# Designing a minibinder for a bacterial Fido domain protein

The target is a bacterial protein containing a Fido domain, with this sequence: MRYLTLKEILELYQRIIEQSGGSAGISNLNGLESAIAQPQMTFAGEELYPSIPEKAVALGFSLIKNHPFIDGNKRIGHAAMEVFLVLNCFEISAAMDEQEQVILKVASGELGREEFTEWLGKHIVAKLSFQE

The starting binder has 80 residues and three helices: EAEEDDDDEEEEEEERRAGRRGGRRIRIARWIRFYQIIFDFLADMFAEEAEENGPEVIFRNISILAHLLPRILRLWRLFQ

Predicted starting complex, target first:
Amino acid sequence: MRYLTLKEILELYQRIIEQSGGSAGISNLNGLESAIAQPQMTFAGEELYPSIPEKAVALGFSLIKNHPFIDGNKRIGHAAMEVFLVLNCFEISAAMDEQEQVILKVASGELGREEFTEWLGKHIVAKLSFQE
Amino acid sequence: EAEEDDDDEEEEEEERRAGRRGGRRIRIARWIRFYQIIFDFLADMFAEEAEENGPEVIFRNISILAHLLPRILRLWRLFQ
């Protein structure tokens, strides 16, 4: 399992702001660190989010809802999920309009974490290593 | 207590003001930029990994970028 580090999230965030606009800045560092740690959280020695879609949503949902940056929280949450999935040999397979609406519903509070996880589980595909 | 959203709401309003056809082009351009940012980020990460890792990692990293590129090219064709 390949997890994204704080350094990697900050590098991705910087590119997002530089290339697509907004004011760069962290408004809640604890919220940022909490979101990045979320996919690896355990309770009683067991993972809270054991599956790929659960881990991806734990990261993306927390980045969006914790509002750790001044601008770009929707963008970084979405991009971090895409990166996490592709690094772990998955990709999202859904229409772009549908993907946009799901991200907007998460940000507005209309779609909760469990609902987002269910959607993602129905819309990811596994990619085999090219070692074949 | 209402919290201010980021400036993505302003981008959505710009799409709406541009009308249906103009808004579609703006959205496609936004998606192209989104995947270009991810592509460039991964390329830099993979360049660092190649310094430390063997050919299996290099092959895997190339295949990830090769999957992203057709997505960008398809969006570019839709933008034209």

The site is mostly helical. The target's Leu12, Ile16, Ala79, Val83 and Leu87 offer a nonpolar surface, bordered by charged residues such as Arg15, Glu82 and Glu100, with a loop around Asp71 nearby.

All structures and binding effects here come from computational prediction, not measurement. Each mutant is compared with the parent, the best design so far, and edited residues are always the binder's.

## 1. What follows from valine in place of Arg30 and leucine in place of Phe41?

Both lie in helix 2. Arg30 has no steady partner, while Phe41 rests against the target's Glu8, Glu11, Leu12, Arg15 and Val83. Predicted binding is reduced. Leucine keeps these contacts except Glu8, so it may cover the patch less fully, though the valine could also contribute.

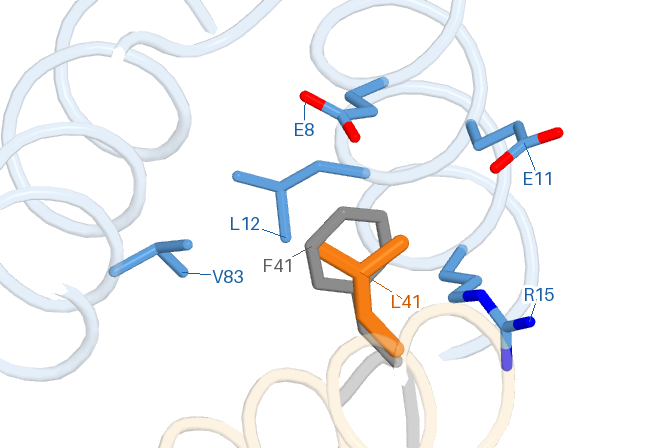
Leucine replacing Phe41 near the target's Glu8, Leu12 and Arg15, with the old side chain gray, the new orange and target residues blue. Only one of the repeated predictions is pictured each time, with dashes for its possible hydrogen bonds; only those that persist from model to model count as bonds in the text.

## 2. What about aspartate in place of Glu15 and tyrosine in place of Leu42?

Glu15, in helix 1, sits near the target's like-charged Glu100, and Leu42, in helix 2, touches its Leu87. Predicted binding is essentially unchanged. Aspartate avoids the repulsion and tyrosine shifts to the target's Val83 and Val86, but binder Asp7 loses a salt bridge and Tyr35 a hydrogen bond. Gains and losses may cancel.

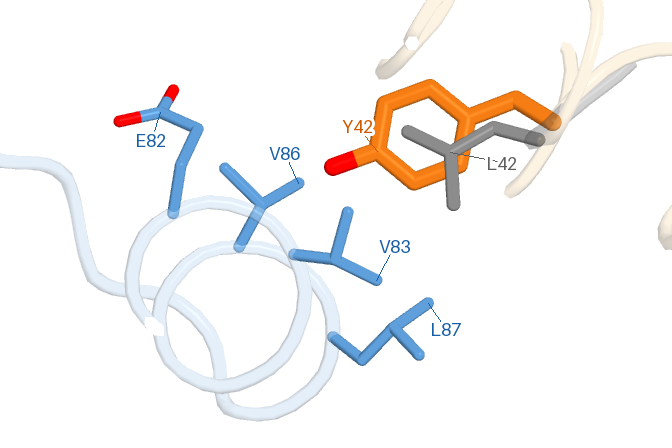
Tyrosine replacing Leu42 near the target's Val83, Val86 and Leu87.

## 3. How do methionine in place of Ile38 and phenylalanine in place of His67 fare?

Ile38, in helix 2, meets the target's Ala79, Glu82 and Val83; binder His67, in helix 3, meets its Lys127 and Phe130. The calculation disfavors this mutant. Methionine loses Ala79 and phenylalanine loses Phe130, so poorer packing at either spot could be responsible.

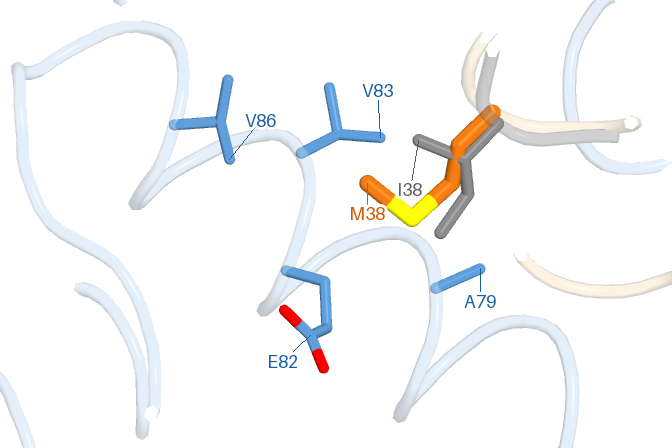
Methionine replacing Ile38 near the target's Ala79, Glu82 and Val83.

## 4. What comes of proline in place of Asp6 and glutamine in place of Trp76?

Asp6, at the start of helix 1, grazes the target's Asp71, while Trp76, in helix 3, has no lasting contact. The pair is predicted to stabilize the complex, and both edits enter the parent. Proline brushes the target's Ile70 and Asp71, binder Asp5 settles against its Gly72, and glutamine makes no steady contact. Proline may steady the helix start and remove charge repulsion, but its effect cannot be separated from glutamine's.

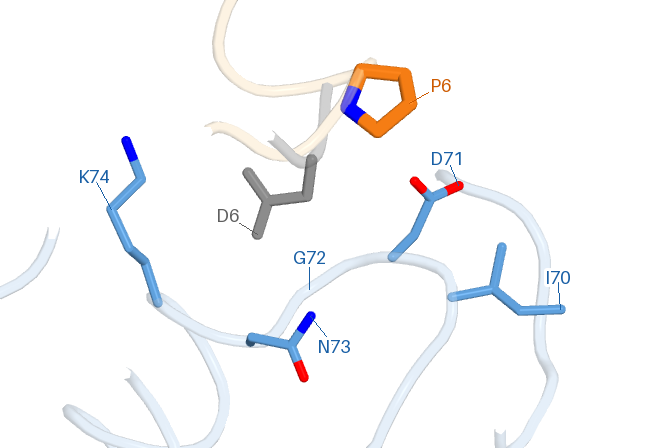
Proline replacing Asp6 beside the target's Ile70, Asp71 and Gly72.

## 5. What happens with asparagine in place of Glu1 and alanine in place of Ser63?

Terminal Glu1 has no stable partner, and Ser63, in helix 3, only skims the target's Ser129 and Phe130. The calculation shows no clear preference. Asparagine also lacks a partner and alanine still skims Phe130, suggesting that neither position bears much load.

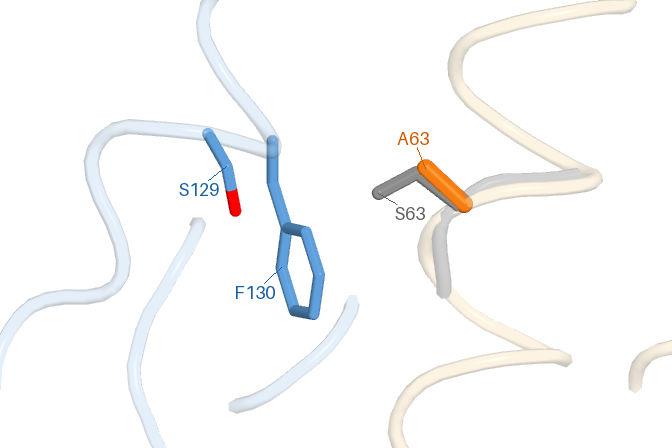
Alanine replacing Ser63 near the target's Ser129 and Phe130.

## 6. What about leucine in place of Arg33 and glutamate in place of Asp40?

In helix 2, Arg33 lies against the target's Gln19 and Ser20, hydrogen bonding to the Gln19 backbone. Asp40 grazes the target's Arg15. Predicted binding stays about level. Leucine retains the packing without the bond, while the longer glutamate bonds to Gln19, perhaps compensating.

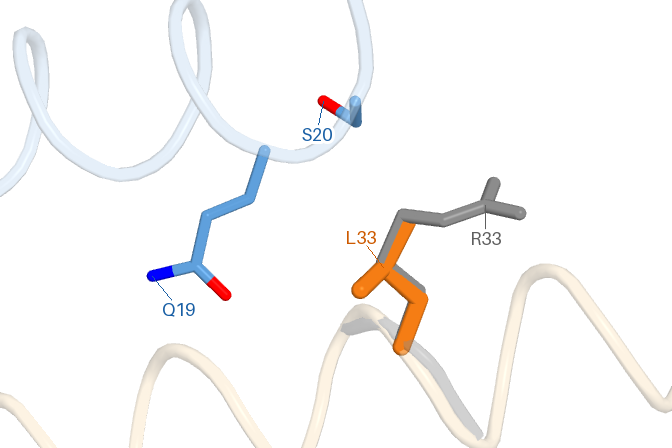
Leucine replacing Arg33 beside the target's Gln19 and Ser20.

## 7. How do tyrosine in place of Arg27 and lysine in place of Arg71 compare?

Arg27, in helix 2, forms a salt bridge with the target's Asp97, and Arg71, in helix 3, with its Glu91. The edits leave predicted binding much as it was. Lysine preserves its bridge, and tyrosine lies against Asp97 and the target's Glu100, bonding to the Asp97 backbone. This looks like an even exchange.

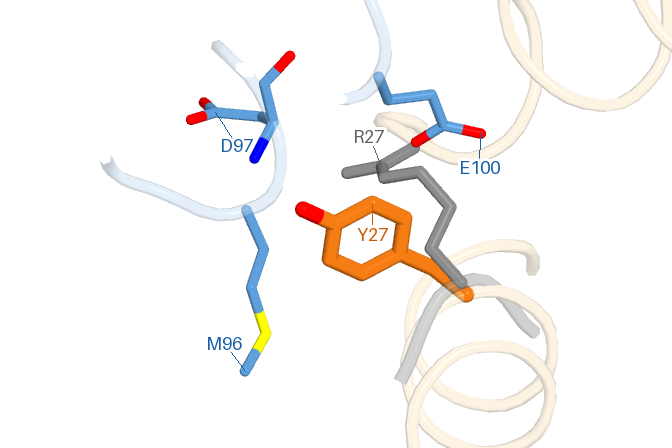
Tyrosine replacing Arg27 near the target's Asp97 and Glu100.

## 8. What follows from tyrosine in place of Glu4 and leucine in place of Phe46?

Glu4, in the opening loop, pairs with the target's Lys74, and Phe46, in helix 2, rests on its Leu87. This mutant is predicted to destabilize the complex. Tyrosine forfeits the salt bridge, leucine hardly reaches Leu87, and binder Asp5 loses hydrogen bonds. These losses probably outweigh the contacts gained by binder Tyr35 and Arg71.

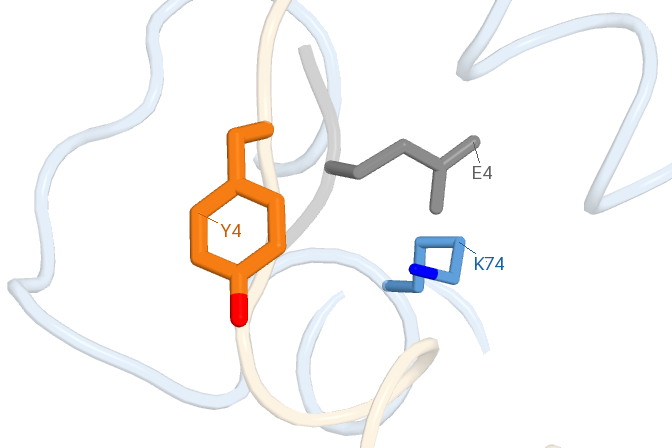
Tyrosine replacing Glu4 near the target's Lys74.

## 9. What comes of serine in place of Asp7 and lysine in place of Arg71?

Asp7, in helix 1, bridges to the target's Arg75 and bonds to its Gly22 backbone, but sits near its negative Asp71. Binder Arg71 pairs with the target's Glu91. Predicted binding is improved, and both edits are carried forward. Serine hydrogen bonds to Asp71 and Arg75, while lysine now only grazes Glu91 and the target's Ile92. Trading repulsion for hydrogen bonds is the likelier explanation, since the same lysine brought no gain in mutant 7, although serine is never tested alone.

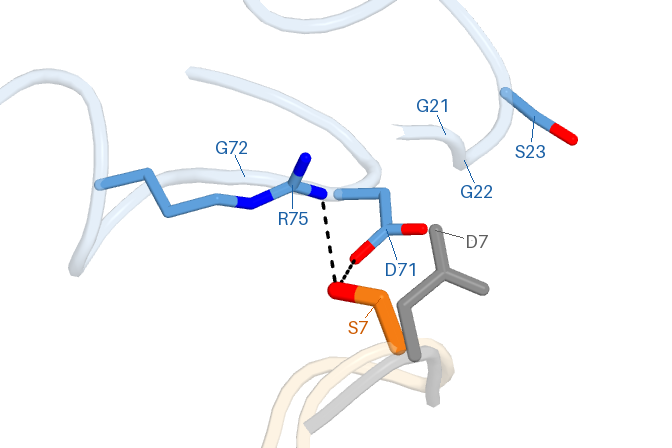
Serine replacing Asp7 near the target's Gly22, Asp71 and Arg75.

## 10. What happens with methionine in place of Leu42 and histidine in place of Glu56?

Leu42 touches the target's Leu87, and Glu56, in helix 3, brushes its Glu132. Here predicted binding is reduced. Methionine reaches the target's Val83 and Val86 as well as Leu87, and histidine still brushes Glu132. The contacts do not explain the decline.

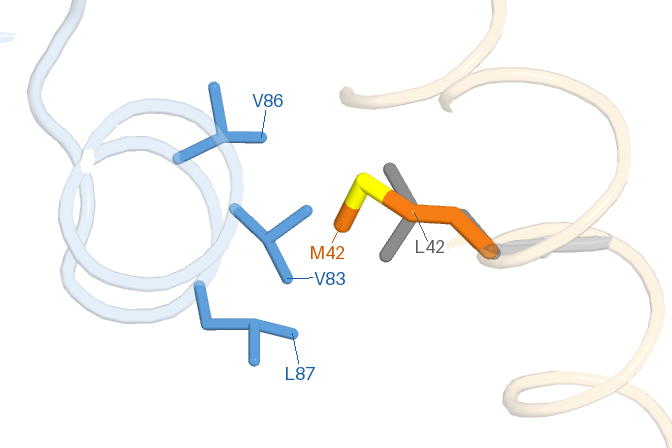
Methionine replacing Leu42 near the target's Val83, Val86 and Leu87.

## 11. What about glutamine in place of Trp31 and lysine in place of Gln36?

In helix 2, Trp31 covers the target's His78, Met96, Gln99 and Glu100 and hydrogen bonds to Glu100; Gln36 has no steady partner. Predicted binding is about the same. Glutamine gives up His78 and Gln99 but adds a bond to the target's Asp97, and lysine finds no partner. Polar bonding may substitute for bulk at this acidic edge.

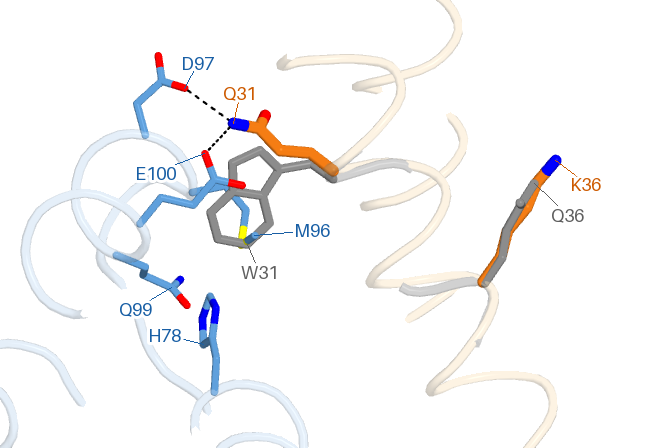
Glutamine replacing Trp31 and lysine replacing Gln36, with the target's Met96, Asp97 and Glu100.

## 12. How do glutamate in place of Ala2 and asparagine in place of His67 fare?

Ala2, in the opening loop, has no lasting contact. Binder His67 bonds to the target's Glu91 and touches its Phe130. The mutant is neither favored nor disfavored. Glutamate stays free and asparagine moves to the target's Lys127, while binder Phe59 picks up Phe130 and Lys71 meets Glu91, possibly covering the loss.

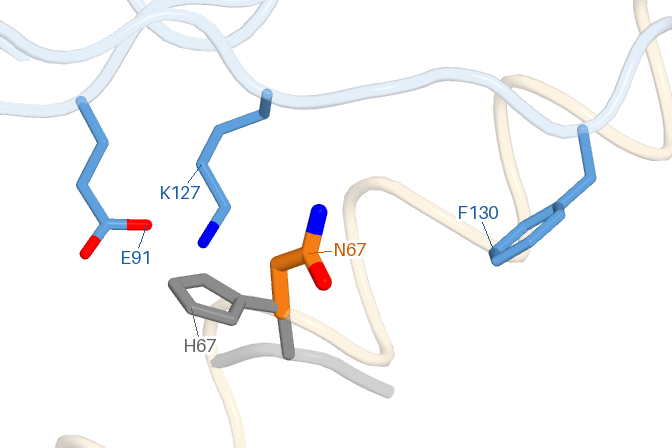
Asparagine replacing binder His67 near the target's Glu91, Lys127 and Phe130.

## 13. What follows from valine in place of Phe34 and leucine in place of Phe41?

Phe34, in helix 2, sits against the target's His78, Ala79 and Glu82, while Phe41 spans its Glu8, Glu11, Leu12, Arg15 and Val83. Predicted binding falls sharply. Valine scarcely reaches His78, and leucine loses Glu8 and Val83. Shrinking both side chains probably leaves the central interface underfilled. The drop exceeds that of mutant 1, hinting that Phe34 matters, although the parents differ.

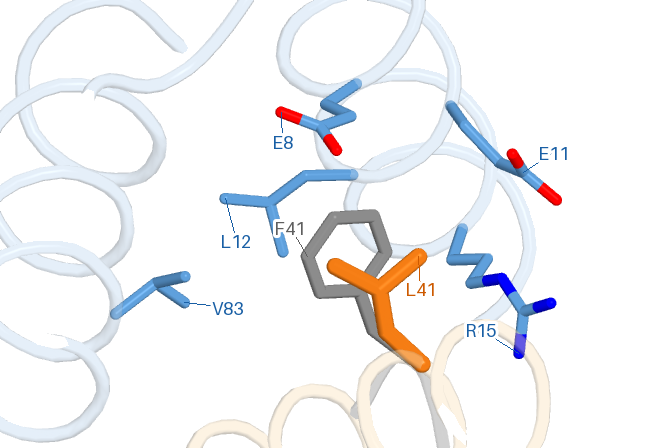
Leucine replacing Phe41 near the target's Glu8, Leu12, Arg15 and Val83.

## 14. What comes of tyrosine in place of Ala2 and glutamate in place of Phe34?

Ala2 has no steady partner, and Phe34 lies on the target's His78, Ala79 and Glu82. The calculation disfavors the pair. Tyrosine finds the target's Ala107, but glutamate only grazes its Arg75 and Ala79. As with valine, losing the ring's packing is a plausible cause, here perhaps compounded by a negative charge near Glu82.

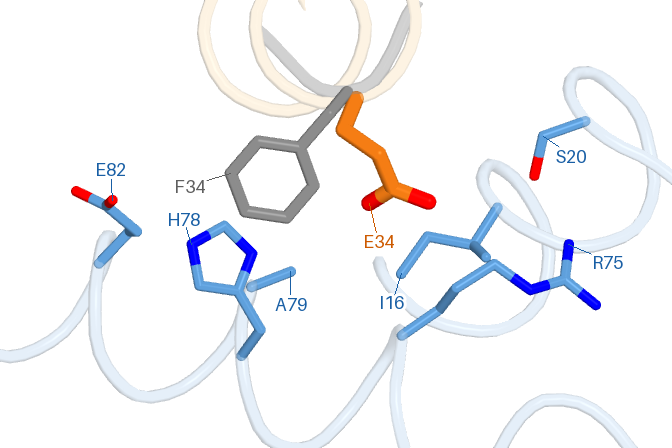
Glutamate replacing Phe34 near the target's Arg75, His78, Ala79 and Glu82.

## 15. What happens with glutamine in place of Trp31 and phenylalanine in place of Tyr35?

Trp31 covers the target's His78, Met96, Gln99 and Glu100, and Tyr35, a helical turn away, hydrogen bonds to its Glu82. Predicted binding is effectively unchanged. Glutamine again bonds to the target's Asp97 and Glu100, while phenylalanine, lacking a hydroxyl, rests on Met96. The bond to Glu82 seems replaceable.

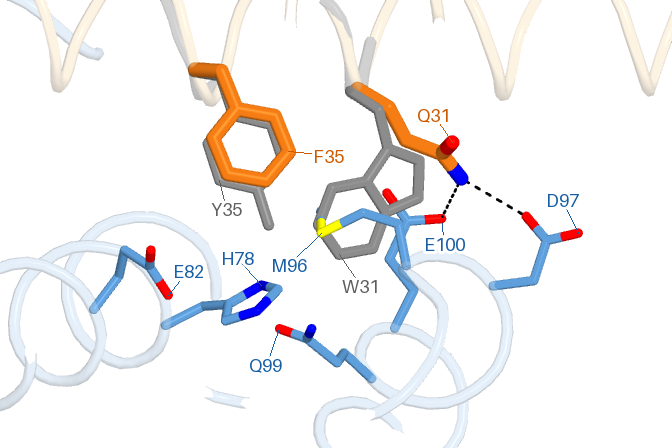
Glutamine replacing Trp31 and phenylalanine replacing Tyr35 near the target's Glu82, Met96, Asp97 and Glu100.

## 16. What about glutamate in place of Ile37 and histidine in place of Lys71?

Ile37, in helix 2, nestles against the target's Arg15, Ile16 and Gln19; Lys71 lightly touches its Glu91 and Ile92. The edits are predicted to destabilize the complex. Glutamate bonds to the target's Ser20 but loses Arg15, and histidine bonds to Glu91. Placing a charge against nonpolar Ile16 may cost more than these bonds return.

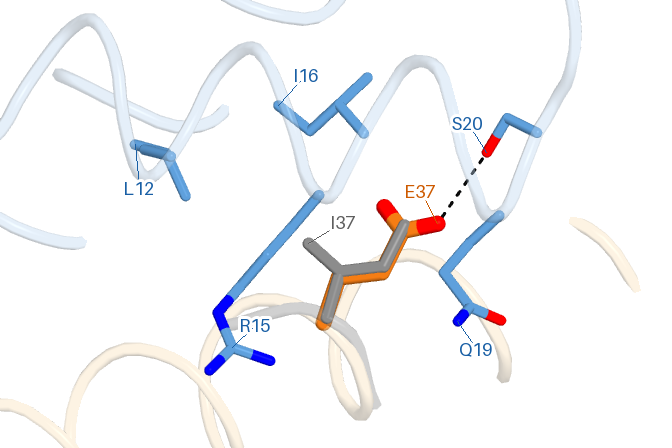
Glutamate replacing Ile37 near the target's Arg15, Ile16, Gln19 and Ser20.

## What does this target want from a binder?

The best design overall is mutant 9, which adds Pro6, Ser7, Lys71 and Gln76 to the starting binder and has a confidently predicted interface: EAEEDPSDEEEEEEERRAGRRGGRRIRIARWIRFYQIIFDFLADMFAEEAEENGPEVIFRNISILAHLLPKILRLQRLFQ

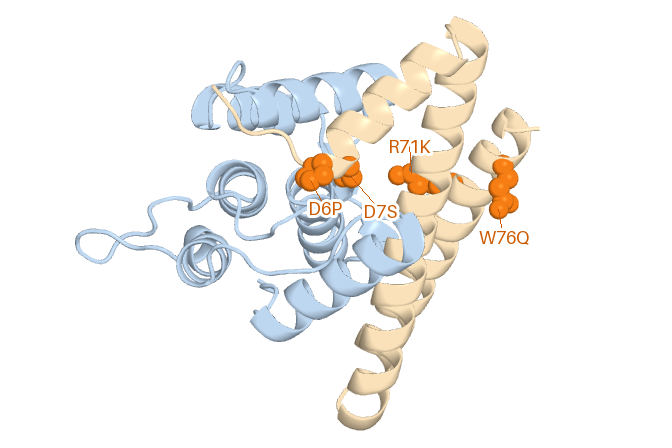
The final complex, with the target pale blue, the binder pale orange and side chains that differ from the start as orange spheres.

The predictions favor a nonpolar face on binder helix 2. Phe34 covers the target's His78 and Ala79, Phe41 its Leu12 and Arg15, Ile37 its Ile16, Ile38 its Ala79 and Val83, and Phe46 its Leu87. Every mutant altering one of these binder residues is disfavored, though each carries two edits.

Beside the target's Asp71, the calculation favors uncharged residues: proline at binder position 6 and a small hydrogen-bonding serine at 7. Acidic residues remain at binder positions 4, 5 and 8, near the target's Asn73 and Lys74. Binder positions 27, 31, 33, 35, 63 and 67 accept some substitutions, often where a new contact replaces an old one.

The predictions argue against shrinking the binder's central phenylalanines, putting charge at its positions 34 or 37, or assuming that more contacts alone make a better design.